Designing a nanobody against Edwardsiella EvpL

We begin with a 114-residue nanobody that rests all three CDR loops, and a little of its framework, on EvpL, a type VI secretion system protein from Edwardsiella. Every structure and every change in binding that we discuss is a computational prediction, not an observation.

Here is the target: MTAPGGCSKVYWAMMKNKAIWSAIGCLLLSLSGCTSDAAKQQARSSVSWRYGSQAILVNAQTAPDLNSYDGESHSLVLAVVQTRSPDAFYQLIQTPELAGLVLQGGRPPDGILQVSRYALEPGHAFRLVLDRLQEARQVGFIAAFYGLPLTQTSRLFDIPVSVTRSGILFPDWQAAPSPLALDLKLGNSGIGEAESHPLERIPAAPDPASAPTAATPIRLSDSGEP

And here is the starting design: QVQLVESGGGLVQVGGSLRLSCVVSGSTFATGAIGWYRQAPGKRREMVADIMFAVLINYAGSVKGRFTISRDNAKKTSYLQMNNVKPEDTGVYYCRLISEESYWGQGTQVTVSS

Predicted complex (target, then binder):
Amino acid sequence: MTAPGGCSKVYWAMMKNKAIWSAIGCLLLSLSGCTSDAAKQQARSSVSWRYGSQAILVNAQTAPDLNSYDGESHSLVLAVVQTRSPDAFYQLIQTPELAGLVLQGGRPPDGILQVSRYALEPGHAFRLVLDRLQEARQVGFIAAFYGLPLTQTSRLFDIPVSVTRSGILFPDWQAAPSPLALDLKLGNSGIGEAESHPLERIPAAPDPASAPTAATPIRLSDSGEP
Amino acid sequence: QVQLVESGGGLVQVGGSLRLSCVVSGSTFATGAIGWYRQAPGKRREMVADIMFAVLINYAGSVKGRFTISRDNAKKTSYLQMNNVKPEDTGVYYCRLISEESYWGQGTQVTVSS
């Protein structure tokens, strides 16, 4: 009873088992590719918005005719703003009385974590380096030009997120914020250029002797929670 | 309707002190720059001091160290403290709000007597 049905049954069982194993193998390979992309996307949806020391760089160039009226250039207040939500920033710049109080060092509204204020002189290049606060999701600026609404002289940028692999045998994708640079050109009566880009790290400050037009901004007191 | 009203002008002896006030109504005072200007008889109106956000302060060289500009946003008021006044400080003093538009007060007379 073993030989005729056993040989054919064994071959059929081996064929079925091979087909099952092949199908499982193909499915596992497909799932492995899909699960890797899905795992990266899942990591991006649960970002660890942690504190980052010296994780924000602002390069600001001011024109010689910065903030001019009556034929004279004037210093500019630049506020670098770290926010939890875009809505809080846009509400701030659309509410002139509130924005004025905050730009003078008053407490910012909820959703704005910190406002770091600088007085920038005309005709210089400035390098501003800030710590990124925990829970910060955006970095923006408010450039307080004479005679312009803040809605025209403010910009907001998302803090970049990078995905890295941890563990060799069992990959665990983690998403975390990356350092950010803002590149600003500030002109007579407005913003010439405003761009952002992610960095792996903040570059070292250039030697003062090799950058004679570089200036140290007057840092005003910060407002917001420590 | 933005309106600026200066007050506190008058007669002051050489070396004395005087405080001018400018009250602003009908504006977003908090985001504007406030300037004080003066005009002596037969001369052009000149900047004396300006202040933006209580932190960006500029003075004319002729008044630096003697005059102090300030602002109180709760009262929508700017002050010009004039100390150690000189005869050349005589003139009509105007406040100016620099915002999306530029607004001027009617002026207040300051006369420095010997």

The binder's CDR2 lays M52, F53, V55 and L56 across a largely hydrophobic surface that includes target V77, L103, A144 and L220. CDR1 meets a helical stretch at target P96 and Q104, while CDR3 lies against loops bearing target Y69 and Y146. Binder R96 forms a salt bridge with target D70. Each trial mutates the best design so far, which we call the parent sequence.

1. We start with A33W, L56Y and E100T together, and predicted affinity is severely compromised. In the parent sequence, A33 touches target Y146, L56 lies along target S75, L76 and V77, and E100 meets target P149. The variant cannot be placed reliably. The new aromatic rings may crowd the interface, but we cannot single out one mutation.

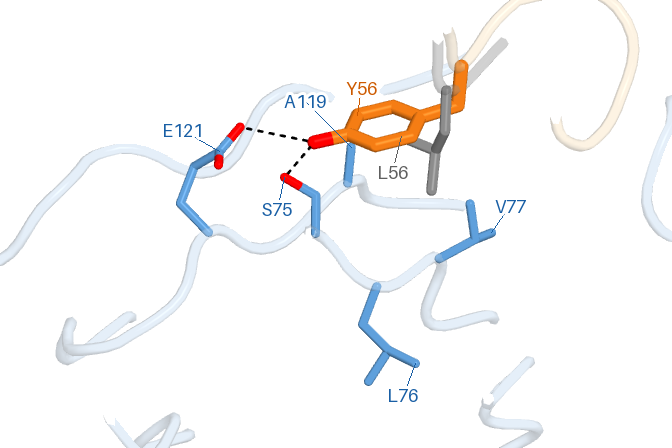
Binder L56Y beside target S75, L76 and V77, with the old side chain gray, the new one orange and target residues blue. Each close-up shows one of several predicted models, with close polar atoms joined by dashes; some don't hold up in repeat predictions, and the text doesn't count them.

2. Next comes F53L; relative to the parent sequence, predicted binding improves. In CDR2, phenylalanine contacts target V77, L103, Q104 and A144. Leucine keeps all but A144, and elsewhere binder K76 gains a salt bridge with target E97. A smaller hydrophobic side chain may settle more easily between the target's strand and helix. We carry F53L forward.

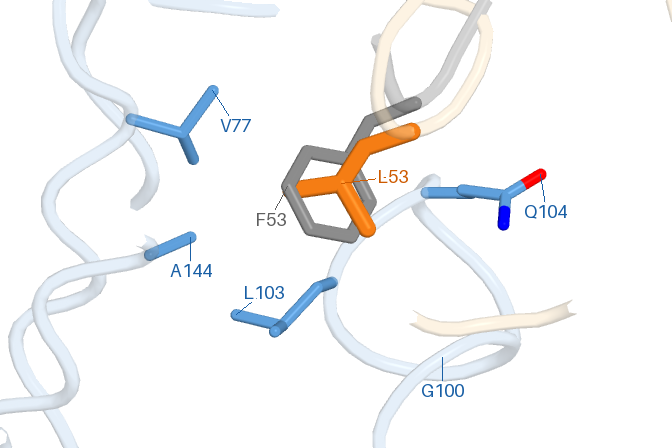
Binder F53L among target V77, L103, Q104 and A144.

3. For L53M, the model predicts impaired binding. Methionine retains target L103 and Q104 and reaches A144, but loses V77. Since leucine outperforms both this flexible chain and phenylalanine, its compact, branched shape seems to matter more than reach. L53 stays.

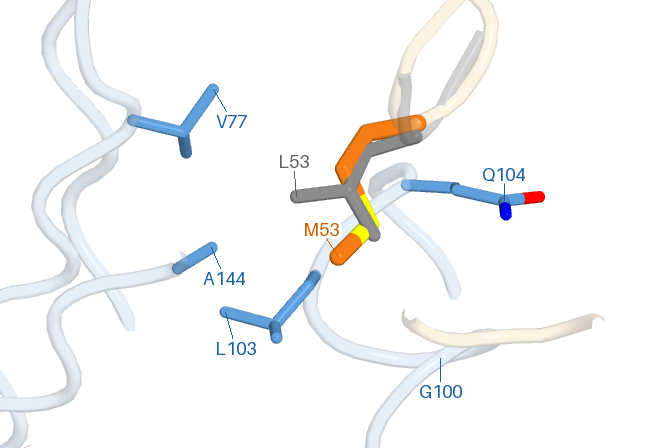
Binder L53M with target V77, L103, Q104 and A144.

4. Now it is A33V that we evaluate, and the result is a far tighter predicted binder. Alanine, in CDR1, touches only target Y146, whereas valine also reaches Y69. Binder D50 gains contact with that same Y69, and binder Y37 makes a hydrogen bond to target D70. The added methyl groups plausibly fill space between the target's two tyrosines. A33V joins the parent sequence.

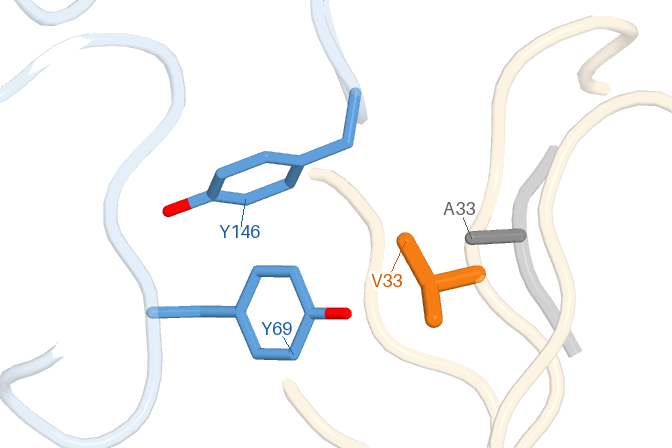
Binder A33V beside target Y69 and Y146.

5. With V55I, predicted affinity is compromised. Both side chains rest against target L220 from CDR2, so the extra carbon finds no new partner. Binder T28 even gains contact with target P96, and the contacts leave the decline unexplained. We keep valine.

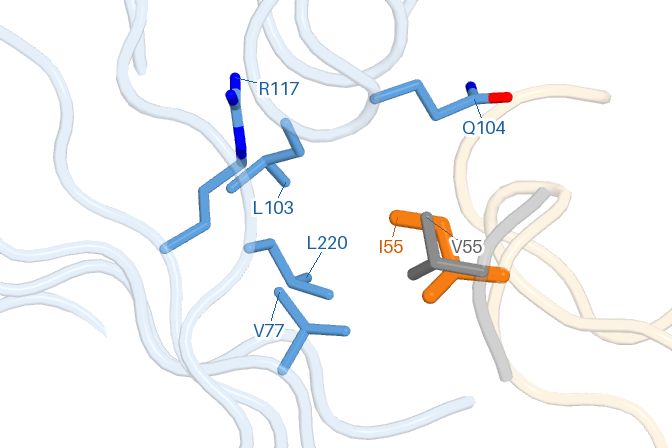
Binder V55I near target V77, L103 and L220.

6. We turn to V33Y, L53F and E100D; against the parent sequence, computed binding deteriorates sharply. Beforehand, V33 touches target Y69 and Y146, L53 meets target V77, L103 and Q104, and E100 grazes target G147. Afterward there is no dependable pose to inspect. Two earlier gains are replaced by bulkier residues, a plausible cause, though the trial does not separate the mutations.

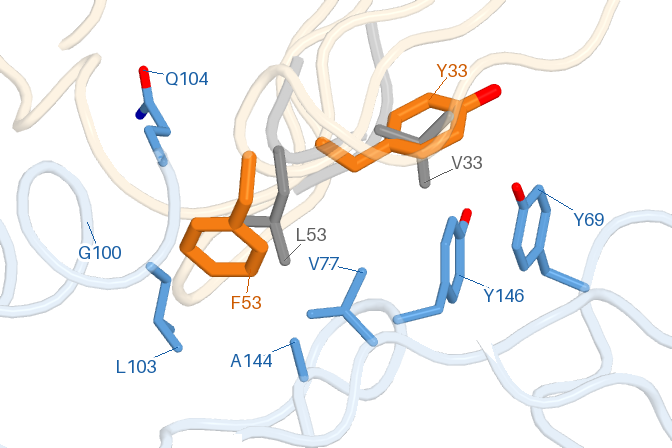
Binder L53F and V33Y with target Y69, V77, L103 and Y146.

7. For L56E, the model returns greatly impaired binding. This CDR2 leucine covers target S75, L76 and V77, where a loop runs into a strand. With glutamate, the binder finds no convincing position. Probably it costs too much to strip water from a charge and press it against this mostly nonpolar patch.

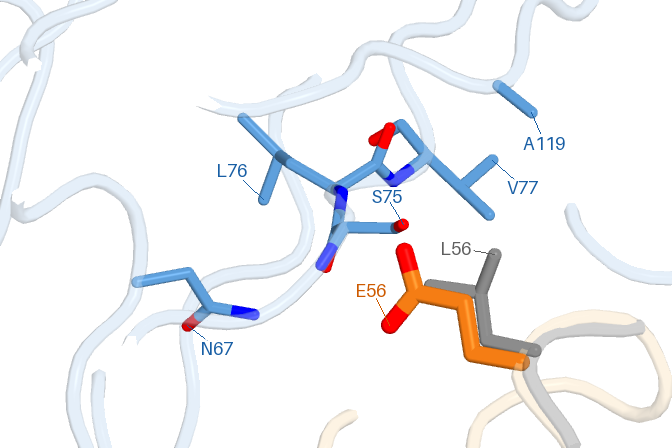
Binder L56E alongside target S75, L76 and V77.

8. Here we are evaluating S99F, and we get a far looser predicted binder. The CDR3 serine only brushes target Y146 and G147, while phenylalanine presses against G147 and L148. Closer contact evidently need not help. Perhaps this target loop leaves little room for a larger residue in the present arrangement.

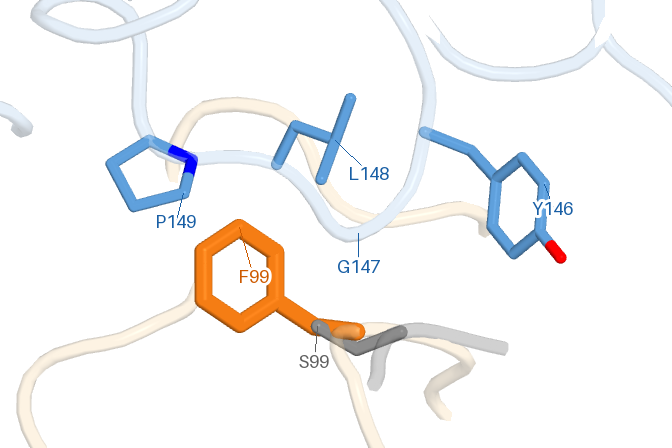
Binder S99F beside target Y146, G147, L148 and P149.

9. Expected affinity with T31P is badly compromised. In the parent sequence, this CDR1 threonine touches target A144 and hydrogen bonds to the backbone of target F145. The variant yields no trustworthy pose. Proline has no hydrogen bond donor and restricts the backbone, so it may remove an anchor without, in this setting, supplying another.

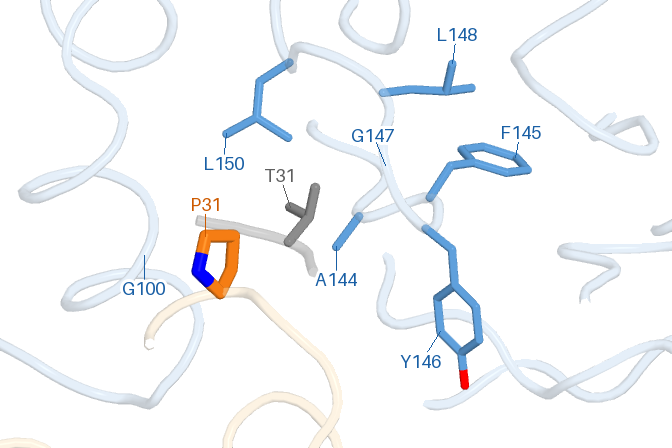
Binder T31P near target A144, F145 and Y146.

10. Our next entry is N58S, and modelled binding deteriorates greatly. Asparagine, in CDR2, makes only glancing contact with target Y69 and H74, and the shorter serine makes no lasting contact at all. So small a loss does not readily explain so large an effect.

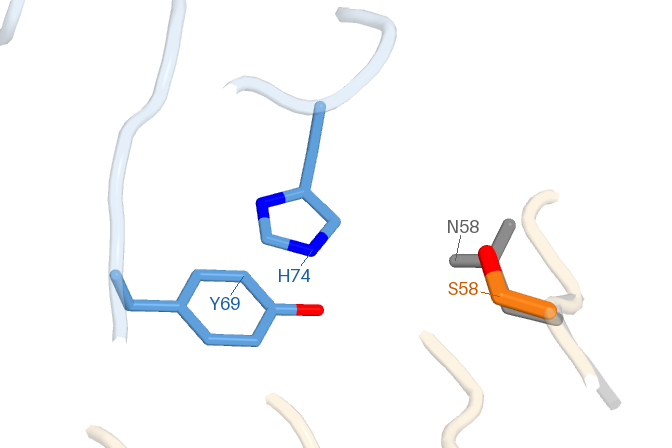
Binder N58S with target Y69 and H74.

11. The model's answer for R96Y is severely impaired binding. Arginine at the base of CDR3 pairs with the negative charge of target D70. Tyrosine cannot form that salt bridge, and the variant's placement becomes uncertain. We can infer that the charge pair helps hold the binder in position.

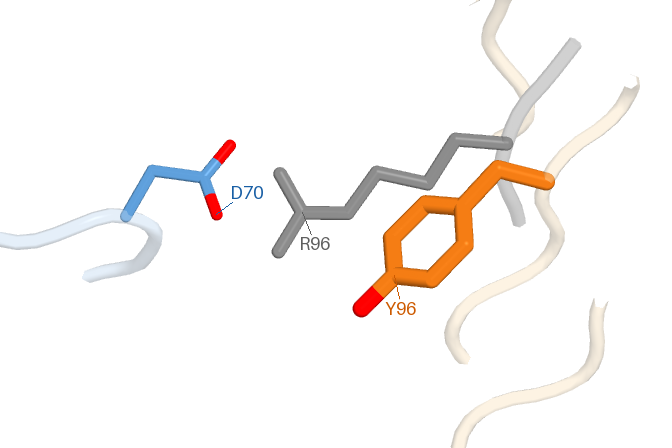
Binder R96Y beside target D70.

12. This time the mutation is A54I, which gives a looser predicted binder. Both residues lean on target Q104 from CDR2, and binder A30 gains contact with target G100. The contacts offer no clear cause, although extra hydrophobic bulk may be of little use beside a polar glutamine.

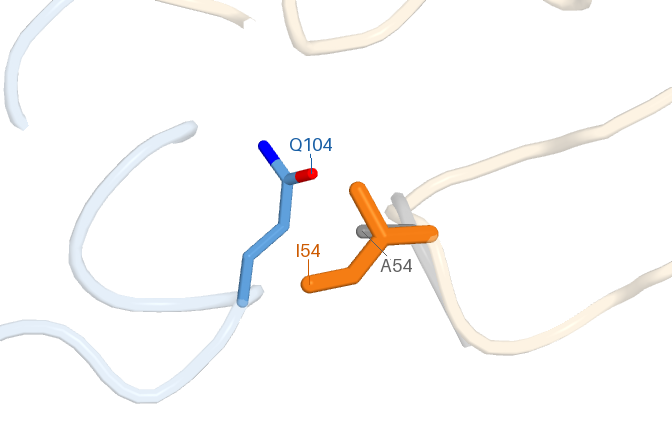
Binder A54I next to target Q104.

13. With S99T, computed affinity is heavily compromised. Serine's light touch on target Y146 and G147 becomes a light touch on G147 alone. That hardly accounts for the size of the drop, but alongside trial 8 it suggests that this parent sequence tolerates added bulk here poorly.

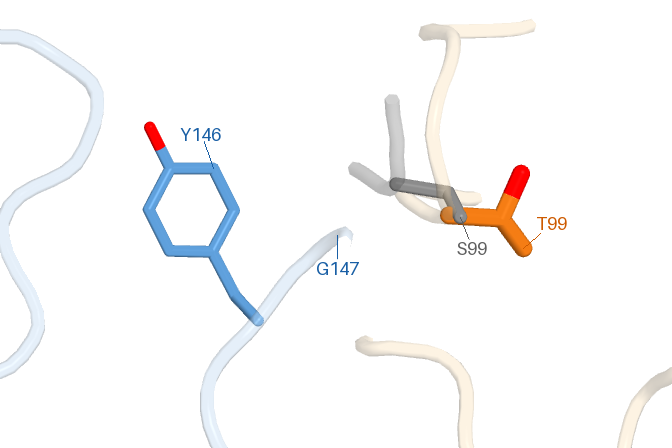
Binder S99T near target Y146 and G147.

14. Now take T31A, L53Y and R96K; relative to the parent sequence, predicted binding deteriorates steeply. Alanine cannot make threonine's hydrogen bond to target F145, tyrosine brings a large polar ring to the site by target V77 and L103, and lysine reshapes the charged group facing target D70. No reliable pose emerges, and any of these could contribute. The parent sequence still carries just F53L and A33V.

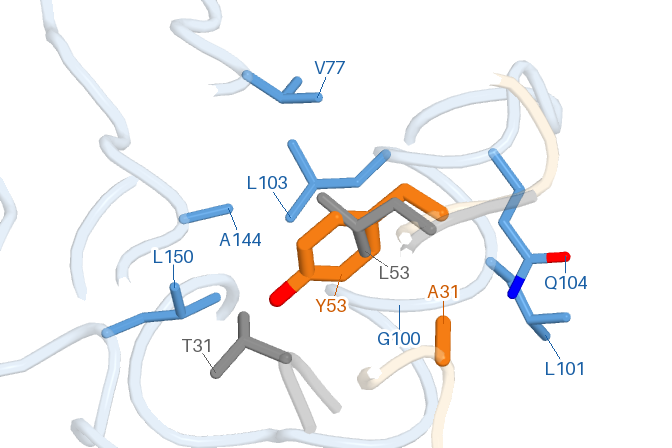
Binder L53Y and T31A with target V77, L103, Q104 and A144.

15. For T31P, A54S and S99F together, the model predicts improved binding. Binder position 31 leaves target A144 and F145 for P96 and G100 on the helical stretch. S54 turns simple contact with target Q104 into a hydrogen bond, and F99 rests on target P96, where serine had brushed Y146 and G147. Binder T28 gains target P96 and E97, and the backbone of binder F29 bonds to E97. In exchange, binder V33 loses target Y69, and binder D50 and Y37 lose hydrogen bonds to target Y69 and D70, respectively. Remember that T31P and S99F each fare far worse alone. The combination seems to seat the binder differently, toward the helix, and no single mutation can take the credit. We carry all three forward.

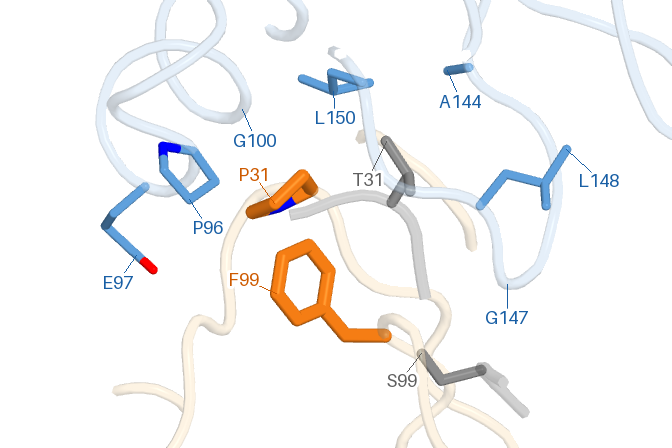
Binder T31P and S99F with target P96, G100, A144 and G147.

16. Under evaluation now are R96Y, F99S and E100R, and they give a far looser predicted binder. The original CDR3 residues meet target D70, P96 and P149, respectively, while the variant cannot be positioned with confidence. Losing the salt bridge would fit trial 11, but removing the ring or reversing the charge at binder position 100 may also matter.

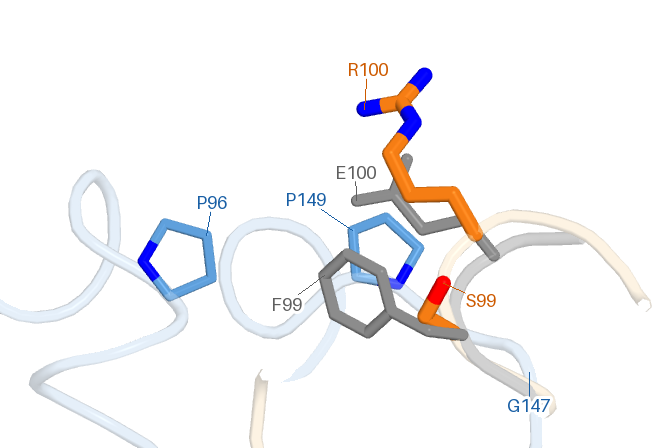
Binder E100R and F99S, laid onto the parent sequence's pose, near target P96, G147 and P149.

17. We revisit V55I in the current parent sequence, and predicted affinity is essentially unaltered. Isoleucine keeps valine's contact with target L220 and adds target V77. That may offset whatever penalty it pays in trial 5, but there is no clear gain, so valine remains.

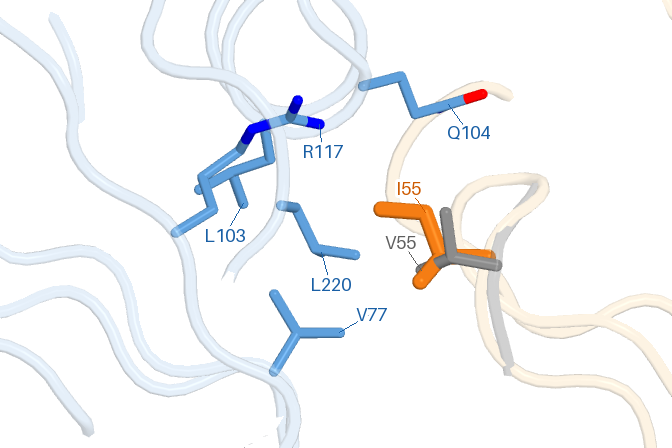
Binder V55I with target V77, R117 and L220.

18. Consider A30Q; relative to the parent sequence, modelled binding deteriorates sharply. Alanine nestles against target E97, G100 and L101, with backbone hydrogen bonds to E97 and Q104. Glutamine still touches G100 and L101 and bonds to Q104 and the L101 backbone, but gives up E97. Binder F29, P31 and N73 also lose their respective contacts with target E97, G100 and L101. The longer side chain probably pries CDR1 away from the helix, and we keep alanine.

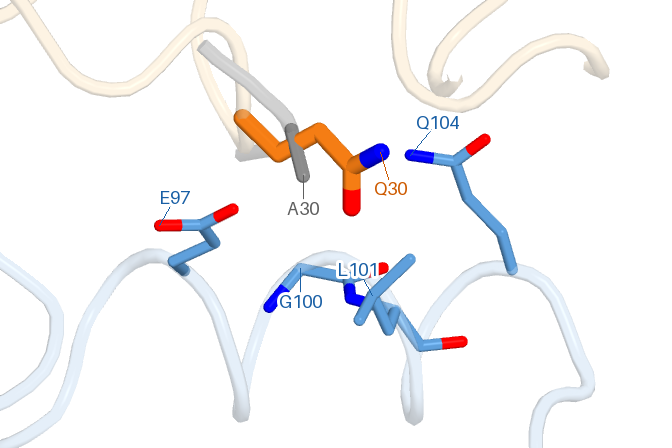
Binder A30Q against target E97, G100, L101 and Q104.

The best design overall is therefore the one from trial 15. It carries T31P, A33V, F53L, A54S and S99F, has a confidently modelled interface, and is predicted to bind far better than the starting design.

Here is its sequence: QVQLVESGGGLVQVGGSLRLSCVVSGSTFAPGVIGWYRQAPGKRREMVADIMLSVLINYAGSVKGRFTISRDNAKKTSYLQMNNVKPEDTGVYYCRLIFEESYWGQGTQVTVSS

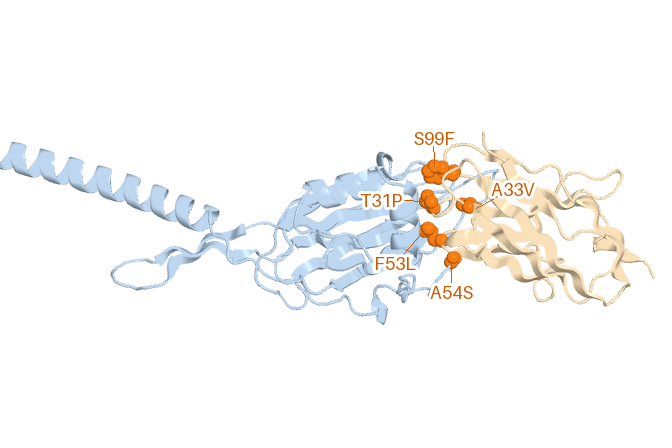
The whole final complex, with the target pale blue, the binder pale orange and side chains that differ from the start as orange spheres.

So what does EvpL want from a binder? Along the target's helical stretch from P96 to Q104, the predictions favor a close fit: a small alanine at binder position 30, hydrogen bonds from the CDR1 backbone, and polar partners for target Q104 in binder S54 and N73. Binder P31, S54 and F99 are favored as a set.

On the hydrophobic surface around target V77, they favor leucines at binder positions 53 and 56, with valine sufficient at 55. Beside target Y146, they favor valine over alanine at binder position 33 and asparagine over serine at 58; in the final design, binder N58 and D50 both hydrogen bond to that tyrosine. Opposite target D70, they favor keeping binder R96.

The predictions argue against a negative charge at binder position 56, a long side chain at 30, isoleucine at 54 and loss of the salt bridge. Large aromatics at 33 look risky too, though we see them only alongside other mutations. And at binder positions 31 and 99, they warn against taking the proline or the phenylalanine alone, since each is favored only in combination.